# Fitting a nanobody to ribosomal protein mL53

The surface this nanobody covers has three parts: a loop with a leucine and a proline, one face of a helix, and neighboring strands where hydrophobic side chains lie beside an arginine. It belongs to large ribosomal subunit protein mL53, from the plant group Euphyllophyta.

Target sequence: MLKFLSRVKIEFNALDPRTASCMEFLAQCNARKAKESNPASQVLVKRRTDDEPPKIAVTFVNGVEEVFDATSTPAQSITTMILQKGQSLETEQMFREAGEPWPVLIPEEELHQPAPVTKNLDCSANLHCLSVV

Starting nanobody: QVQLVESGGGLVQAGGSLRLSCAASGSISSFDFIGWYRQAPGKERELVAAIEIGEGETYYADSVKGRFTISRDNAKNTVYLQMNSLKPEDTAVYYCAAFDFNRDSSYWGQGTQVTVSS

Backbone model:
């Protein structure tokens, strides 16, 4: 997940009961596999001493910033959202570098006709409709 | 790379006691805090108890106050959770976790199952 991030800032009070997501997310950021994906990324932790809720703030490599509320959102969900956004941003960059418009425009003349209407038992049932109740 | 290993979990009758241990592969004096989290099936992981290593300040969740005691043994690099008067609602996987502000790093154990039968 650090592949898409230039900076991660995690803020929590160590004695706050809602810190599990921050602690889990930080452990994922410090994993060998995550560090290898982007060694230039910065992971910073701010210890708080107040009652402010735990927060996770990220900066994507393109400069986009997001802040996640870590009180009720599992670390796995935050990781998934980062991966999805990172993939979307990477895809957008590829289209820009290729000179393609974004979002990709598909001309309406490039039609697809749906498959023909499905054949149903209705075609076979009409032989019996008047004789049989 | 610090490793945390939990032990002491198991099956116990309601009203019984267990002592969980969390052994660190390195010195626990380098951590800012060590704590115990638990996760019951279908629930979020929650902080149960923690000890701040420097000044020894402790935290207990309201649901366990008076029944659980966190302590440490620096010579053994181990933190303990003494769980008394156990209730069926204490059934969960218990995780040891530690945080080191000098390294901006958190560490988790693999968890130990605690099951309290009624």
């Amino acid at each position: 997940m650090l592949k898409f991030l230039s900076r991660v800032k995690i803020e929590f009070n160590a004695l706050d009961p809602r810190t599990a997501s921050c602690m889990e997310f930080l452990a994922q950021c410090n994993a060998r596999k995550a560090k290898e994906s982007n060694p230039a990324s910065q992971v910073l932790v701010k210890r708080r001493t107040d009652d402010e809720p735990p927060k996770i703030a990220v900066t994507f490599v393109n400069g986009v910033e997001e802040v996640f509320d870590a009180t009720s959102t599992p670390a796995q969900s935050i990781t998934t959202m980062i991966l999805q956004k990172g993939q979307s941003l990477e895809t957008e960059q590829m289209f820009r570098e290729a000179g393609e418009p974004w979002p990709v425009l598909i001309p309406e003349e490039e039609l697809h006709q749906p498959a023909p209407v499905t054949k149903n038992l209705d075609c076979s049932a009409n032989l019996h409709c008047l004789s049989v109740v | 790379q610090v490793q945390l290993v939990e032990s002491g979990g198991g099956l116990v009758q309601a009203g019984g006691s267990l002592r969980l241990s969390c052994a660190a592969s390195g010195s626990i004096s380098s951590f800012d805090f060590i704590g115990w989290y638990r996760q019951a099936p279908g629930k979020e992981r929650e902080l149960v108890a923690a000890i701040e290593i420097g000044e020894g300040e402790t935290y207990y969740a309201d649901s366990v106050k008076g029944r659980f005691t966190i302590s440490r043994d620096n010579a053994k690099n181990t933190v303990y959770l003494q769980m008394n008067s156990l209730k069926p609602e204490d059934t969960a996987v218990y995780y040891c976790a530690a945080f080191d502000f000098n390294r901006d790093s958190s560490y988790w154990g693999q968890g130990t199952q605690v099951t309290v039968s009624s």

However plausible they look, the structures and binding effects here are computed predictions, not measurements. Residues are numbered sequentially along each chain, not by an antibody scheme. Each trial mutates the best design so far, called the baseline.

## CDR2 and CDR3 across the hydrophobic surface

Trial 1 combines A50W, E57F and A97Y. In CDR2, Ala50 grazes the target's loop residue Leu15 and Glu57 rests against it, while Ala97 in CDR3 just reaches the target's helix at Met23. Following these mutations, predicted binding is reduced. The variant has no reliable modelled placement. Three larger side chains may crowd the interface, though none can be blamed individually.

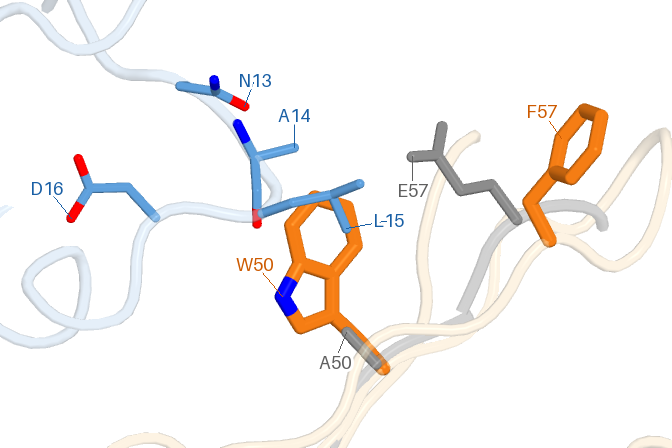
E57F and A50W overlaid on the baseline pose near target Ala14 and Leu15, with old side chains gray, new ones orange and target residues blue. These views use one predicted model apiece and draw its polar contacts as dashes; the text follows the consensus of the predictions, so the two can differ.

Trial 2 pairs Y59S with F99R. Tyr59 in CDR2 lies against target Leu15 and Pro17, and Phe99 in CDR3 covers target Phe12, Met23, Leu26 and Val45, where helix meets strands. The predicted verdict is strongly destabilizing for binding. No trustworthy pose emerges. Both mutations put polar groups against hydrophobic surface, and burying arginine's charge could be especially costly.

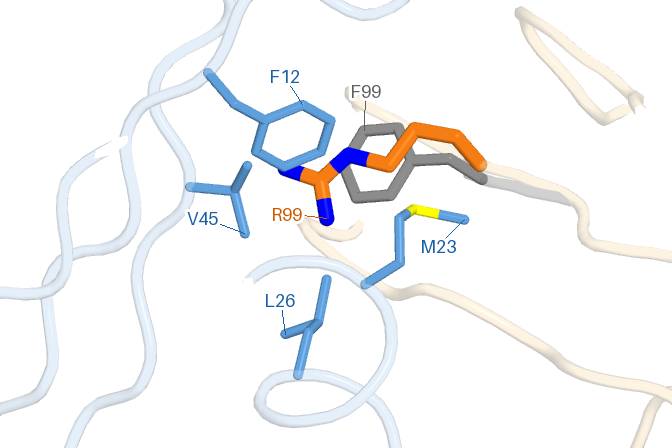
F99R overlaid on the baseline pose among target Phe12, Met23, Leu26 and Val45.

Trial 3 makes F99G, D104I and S106L, all in CDR3. Phe99 covers the hydrophobic patch, while Asp104 touches target Val45 and makes a backbone hydrogen bond to target Asn30. Ser106 sits against target Met23 and Leu26, hydrogen bonding to the helix backbone at Met23 and Ala27. Once these mutations are in the sequence, affinity is expected to be lower. The new contacts are uncertain, but glycine may leave a hollow, and leucine may be too large so near the helix.

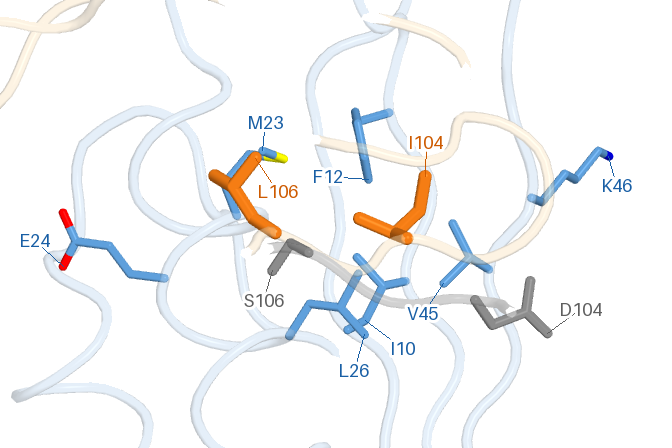
D104I and S106L overlaid on the baseline pose near target Met23, Leu26 and Val45.

Trial 4 joins E57F with A98V. Glu57 leans on target Leu15, and CDR3's Ala98 only brushes target Met23. For this binder, the pair is predicted to hinder binding. There is no dependable pose to explain why, although added bulk is again a candidate.

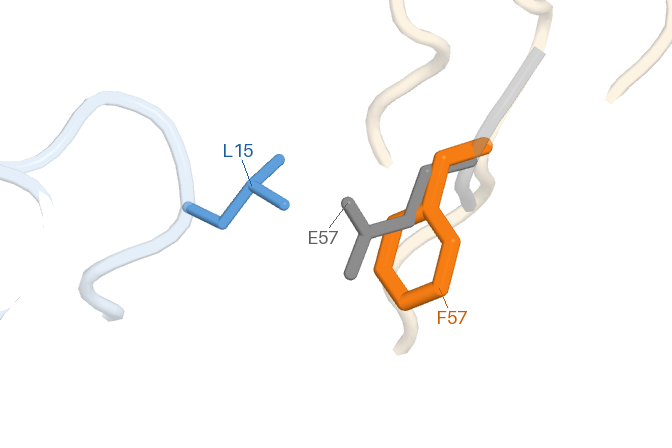
E57F overlaid on the baseline pose beside target Leu15.

## The helix and its surroundings

Trial 5 tests S106D alone, replacing the serine that bonds to the target's helix backbone. Set against the baseline, the variant's predicted binding is far inferior. It cannot be placed with confidence. A likely reason is that serine can donate a hydrogen bond to backbone carbonyl oxygens, whereas aspartate brings them a negative charge and needs more room.

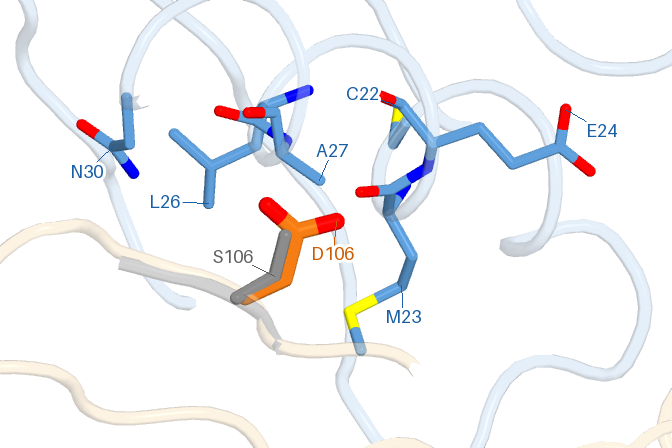
S106D overlaid on the baseline pose beside target Met23, Leu26, Ala27 and Asn30.

Trial 6, D104E, lengthens the acidic residue that meets target Asn30 and Val45. Following this mutation, computed binding is essentially unaltered. Glu104 keeps the backbone hydrogen bond and the Val45 contact, and also reaches target Leu44. An acidic side chain may gain little from touching more hydrophobic surface.

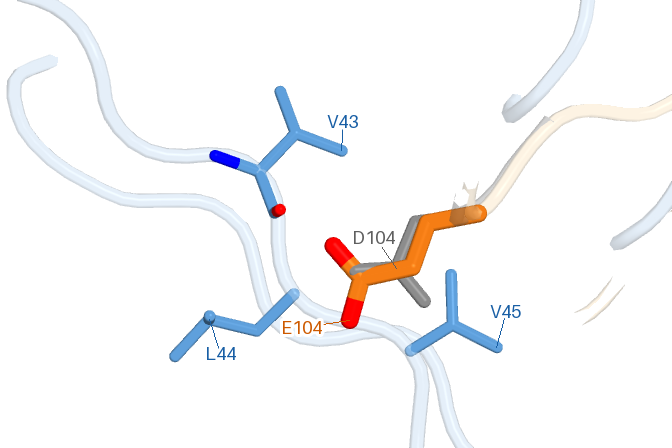
D104E beside target Val43, Leu44 and Val45.

Trial 7 makes S105N, at a CDR3 serine that hydrogen bonds to target Asn30. The predicted verdict is neutral for binding. Asn105 preserves the bond and also rests against Asn30, suggesting that either small polar residue can do this job.

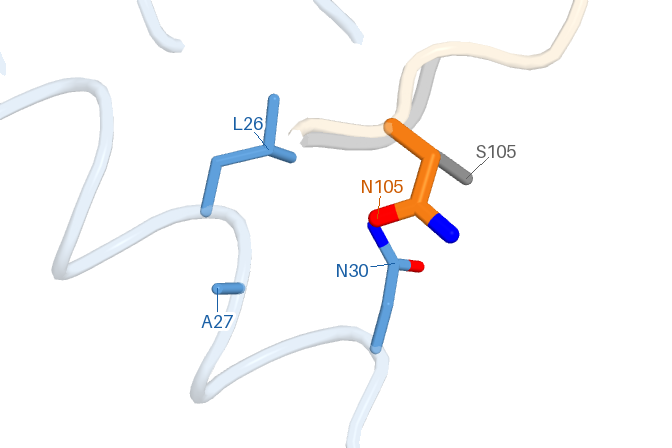
S105N near target Leu26, Ala27 and Asn30.

Trial 8 returns to the glutamate resting on target Leu15, with E57W alone. Once tryptophan is in the sequence, affinity is expected to be much lower. No reliable pose is available. Taken with the earlier combinations containing E57F, the result suggests that a large ring fits poorly here, even beside a hydrophobic neighbor.

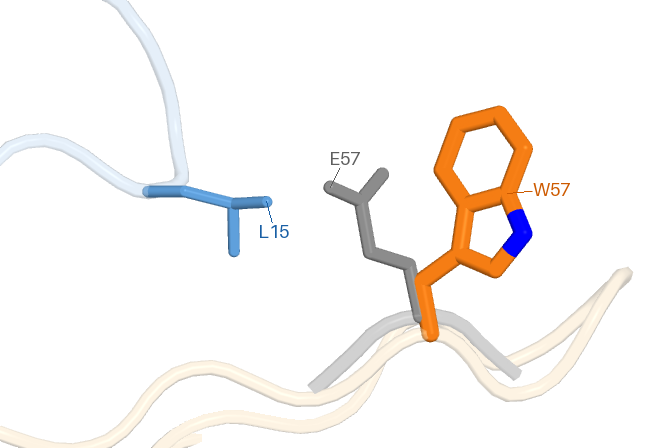
E57W overlaid on the baseline pose next to target Leu15.

## The strands and the neighboring loop

Trial 9 combines E52P and F99Y. Glu52 in CDR2 forms a salt bridge with target Arg47, and Phe99 occupies the hydrophobic patch. For this binder, the pair is predicted to be roughly binding-neutral. Tyr99 keeps the same partners as phenylalanine, while Pro52 makes no lasting contact. Target Arg47 loses touch with binder Phe101 and forms a salt bridge with Asp32 in CDR1, which may compensate for the missing glutamate.

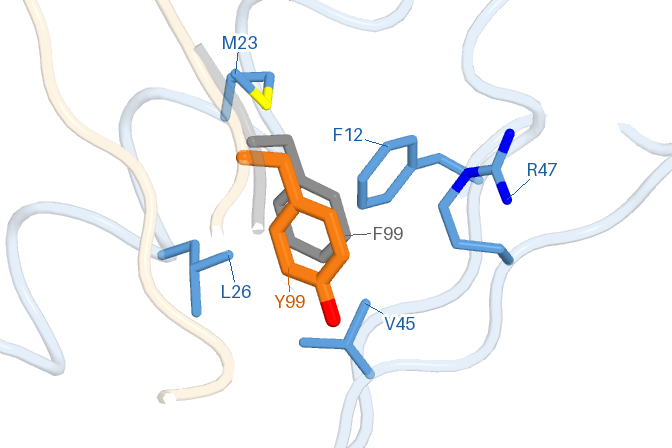
F99Y with target Phe12, Met23, Leu26, Val45 and Arg47.

Trial 10 brings together F33S, F101Q and S105D. Phe33 in CDR1 contacts target Phe12, Ala14 and Met23, Phe101 in CDR3 lies on target Val45 and Arg47, and Ser105 bonds to target Asn30. Set against the baseline, this variant is far inferior in predicted binding. Its placement is unresolved. Losing two aromatic rings plausibly costs packing, but the new charge could also contribute.

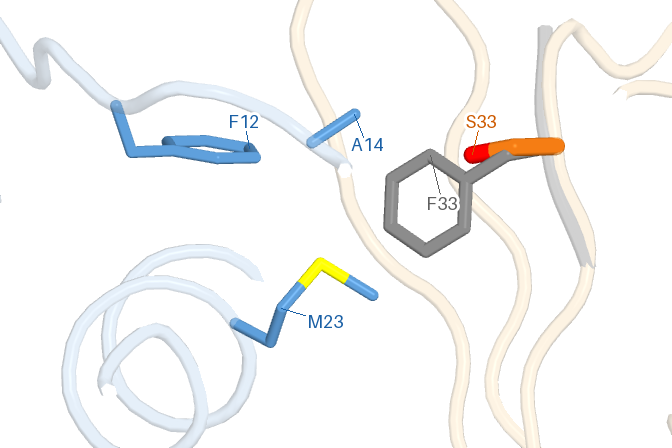
F33S overlaid on the baseline pose near target Phe12, Ala14 and Met23.

Trial 11 pairs D32Y with F101T. Binder Asp32 skims target Arg47, while Phe101 presses against that arginine and target Val45. Following these mutations, predicted binding is reduced. With no dependable pose, one possibility is that threonine is too short to cover the strand as the ring does.

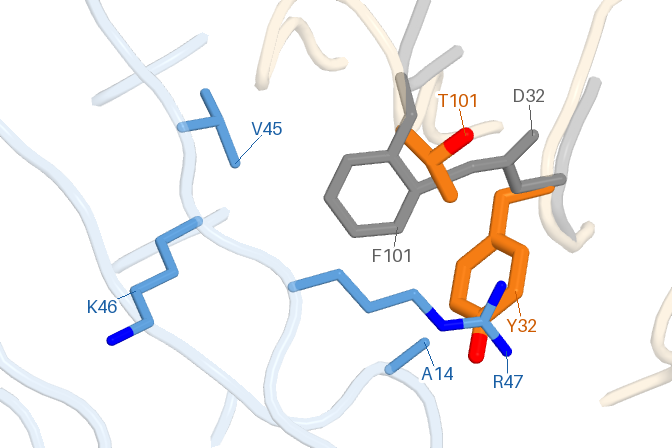
F101T and D32Y overlaid on the baseline pose near target Ala14, Val45, Lys46 and Arg47.

Trial 12 makes F33D, Y59D and D104N. Both binder rings touch the target's loop, Phe33 at Ala14 and Tyr59 at Leu15 and Pro17, while Asp104 meets target Asn30 and Val45. The computed verdict is destabilizing for binding. The new contacts cannot be assigned, though placing acids against a nonpolar stretch seems a likely cost. The starting design is still the baseline.

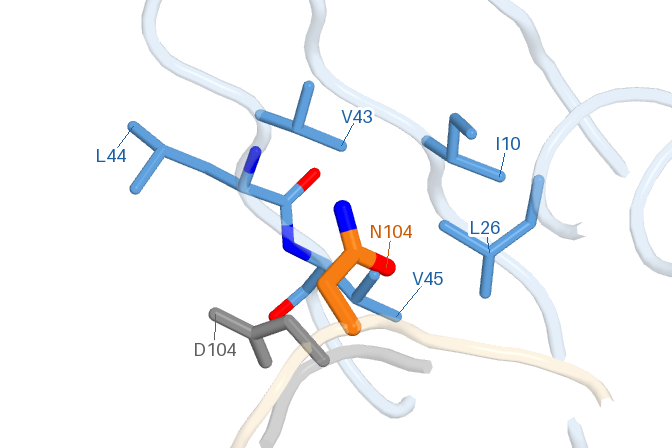
D104N overlaid on the baseline pose near target Leu26, Val43, Leu44 and Val45.

Trial 13 combines F99L and D104Y. Phe99 spans target Phe12, Met23, Leu26 and Val45, and Asp104 also touches Val45 while bonding to target Asn30. Once both mutations are in the sequence, affinity is expected to be higher, and this variant becomes the baseline.

Leu99 retains only Phe12 and Met23, while Tyr104 keeps the backbone bond and lies along target Leu44 and Val45. Elsewhere, binder Phe33 trades target Met23 for Leu15 and Arg47, and framework Glu44 reaches target Ser72. Tyrosine may suit the hydrophobic strand better than an acid does, but neither mutation can take the credit alone.

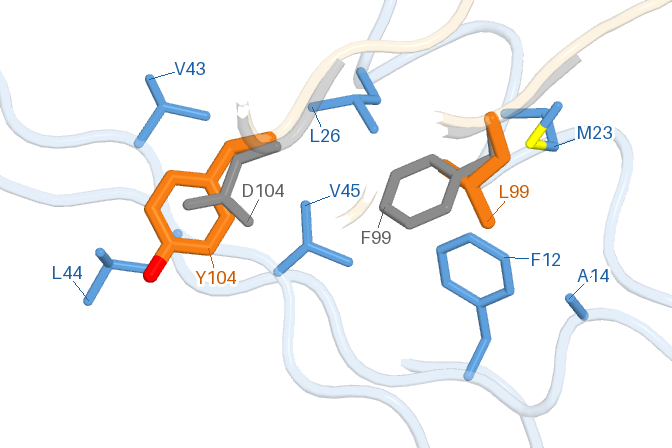
D104Y and F99L with target Phe12, Met23, Leu26, Leu44 and Val45.

Trial 14, E57D, shortens the acid beside target Leu15. For this binder, the mutation is predicted to be about neutral for binding, and it is not kept. Asp57 only grazes Leu15, and binder Glu44 loses target Ser72, so neither contact appears to contribute much.

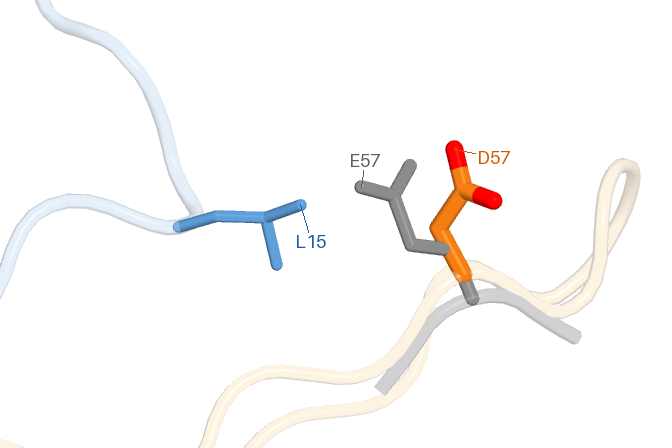
E57D beside target Leu15.

Trial 15, F101Y, adds a hydroxyl to the ring on target Val45 and Arg47. Set against the baseline, the variant's predicted binding is superior, and the mutation is carried forward. Tyr101 touches the same residues, so the contacts do not explain the gain.

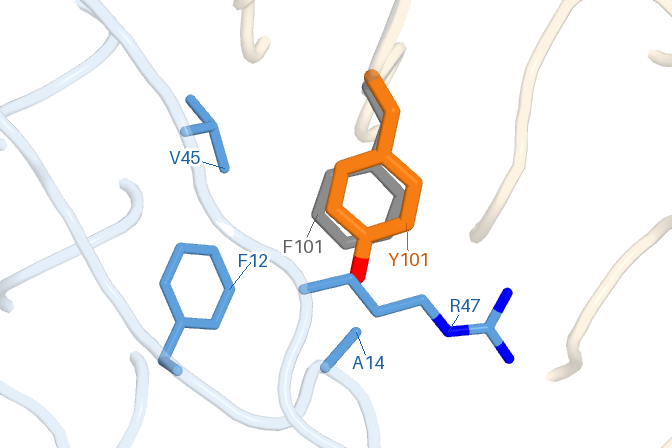
F101Y among target Phe12, Ala14, Val45 and Arg47.

## Around the target's Asn30 and Pro17

Trial 16 makes S105Y, at the serine that hydrogen bonds to target Asn30. Following this mutation, predicted binding is reduced. Tyr105 lies against target Asn30 and Lys35 but lacks the hydrogen bond. A bulky ring may be a poor exchange for a small polar group in these polar surroundings.

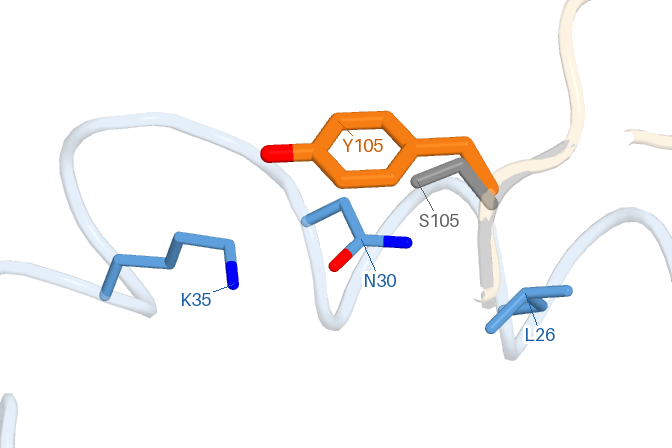
S105Y near target Leu26, Asn30 and Lys35.

Trial 17, Y59F, removes the hydroxyl from the ring on target Leu15 and Pro17. The predicted verdict is neutral for binding, so the baseline stays. Phe59 keeps both partners, which suggests that nonpolar surface matters more here than the hydroxyl.

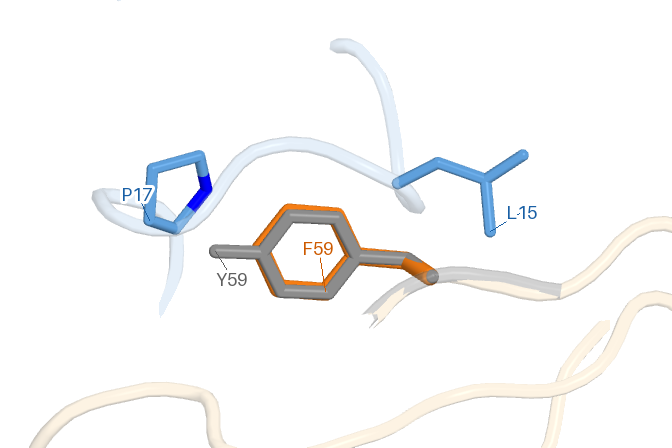
Y59F against target Leu15 and Pro17.

Trial 18 combines F33A, Y59I and S106A. In the baseline, Phe33 touches target Ala14, Leu15 and Arg47, Tyr59 covers target Leu15 and Pro17, and Ser106 bonds to the helix backbone. Once these mutations are in the sequence, affinity is expected to be higher, and all three are kept.

Ala33 hardly reaches target Ala14, while Ile59 holds on to Leu15 and Pro17. Ala106 gives up the serine's hydrogen bonds but stays against target Met23 and Leu26, and it makes a backbone hydrogen bond to target Asn30 as binder Ser105 loses its own bond there. Binder Tyr101 now hydrogen bonds to the backbone of target Phe12 and Ala14. Binder Glu52 gains contact with target Leu15, and framework Arg45 loses target Ala20. Removing the ring at position 33 may give Tyr101 room to reach the backbone, though the mutations are not tested separately.

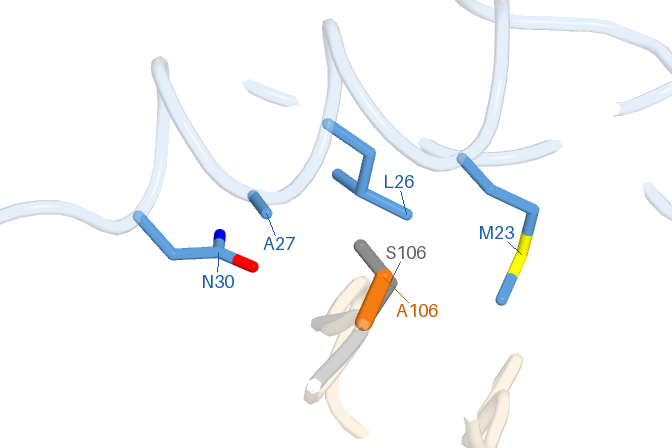
S106A beside target Met23, Leu26, Ala27 and Asn30.

## The whole interface

The best design overall comes from trial 18 and carries F33A, Y59I, F99L, F101Y, D104Y and S106A. Its predicted binding is far better than that of the starting nanobody, and its interface is modelled with confidence.

Final nanobody: QVQLVESGGGLVQAGGSLRLSCAASGSISSFDAIGWYRQAPGKERELVAAIEIGEGETIYADSVKGRFTISRDNAKNTVYLQMNSLKPEDTAVYYCAALDYNRYSAYWGQGTQVTVSS

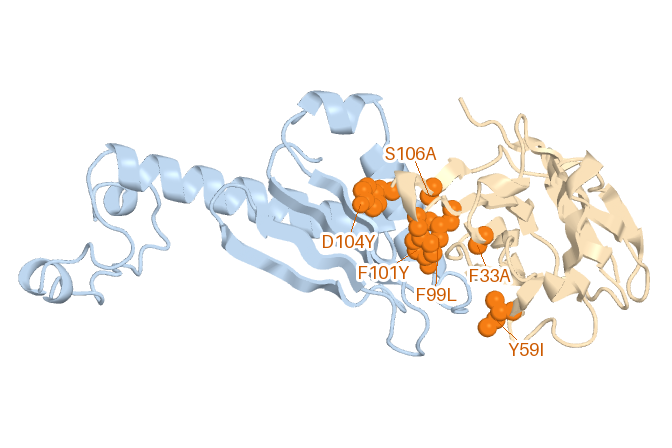
The final complex, with the target pale blue, the binder pale orange and side chains that differ from the start shown as orange spheres.

The predictions favor a CDR3 that covers the hydrophobic surface between the target's helix and strands. Tyrosine at binder position 101 has the clearest individual support, and in the final model it combines strand packing with hydrogen bonds to the target backbone. Leu99 and Tyr104 are favored as a pair, the first on target Phe12 and Met23, the second along target Val43 to Val45. Against the helix, binder position 106 appears to need a small, uncharged side chain, and position 105 accepts serine or asparagine.

Over target Leu15 and Pro17, the predictions favor a nonpolar surface at binder position 59, aromatic or not, with glutamate or aspartate at 57. Position 33 can do without its ring, at least in the final combination. Around this core, binder Glu52 pairs with target Arg47, framework Arg45 pairs with target Glu24, and framework Tyr37 and Trp108 hydrogen bond to the helix, although the framework contacts are untested by mutation.

The clearest things to avoid in the binder are aspartate at 106, tryptophan at 57 and tyrosine at 105, each predicted to weaken binding on its own. With less certainty, because they appear only in combinations, the predictions also disfavor arginine or glycine at 99, serine or aspartate at 33 and 59, and giving up the ring at 101.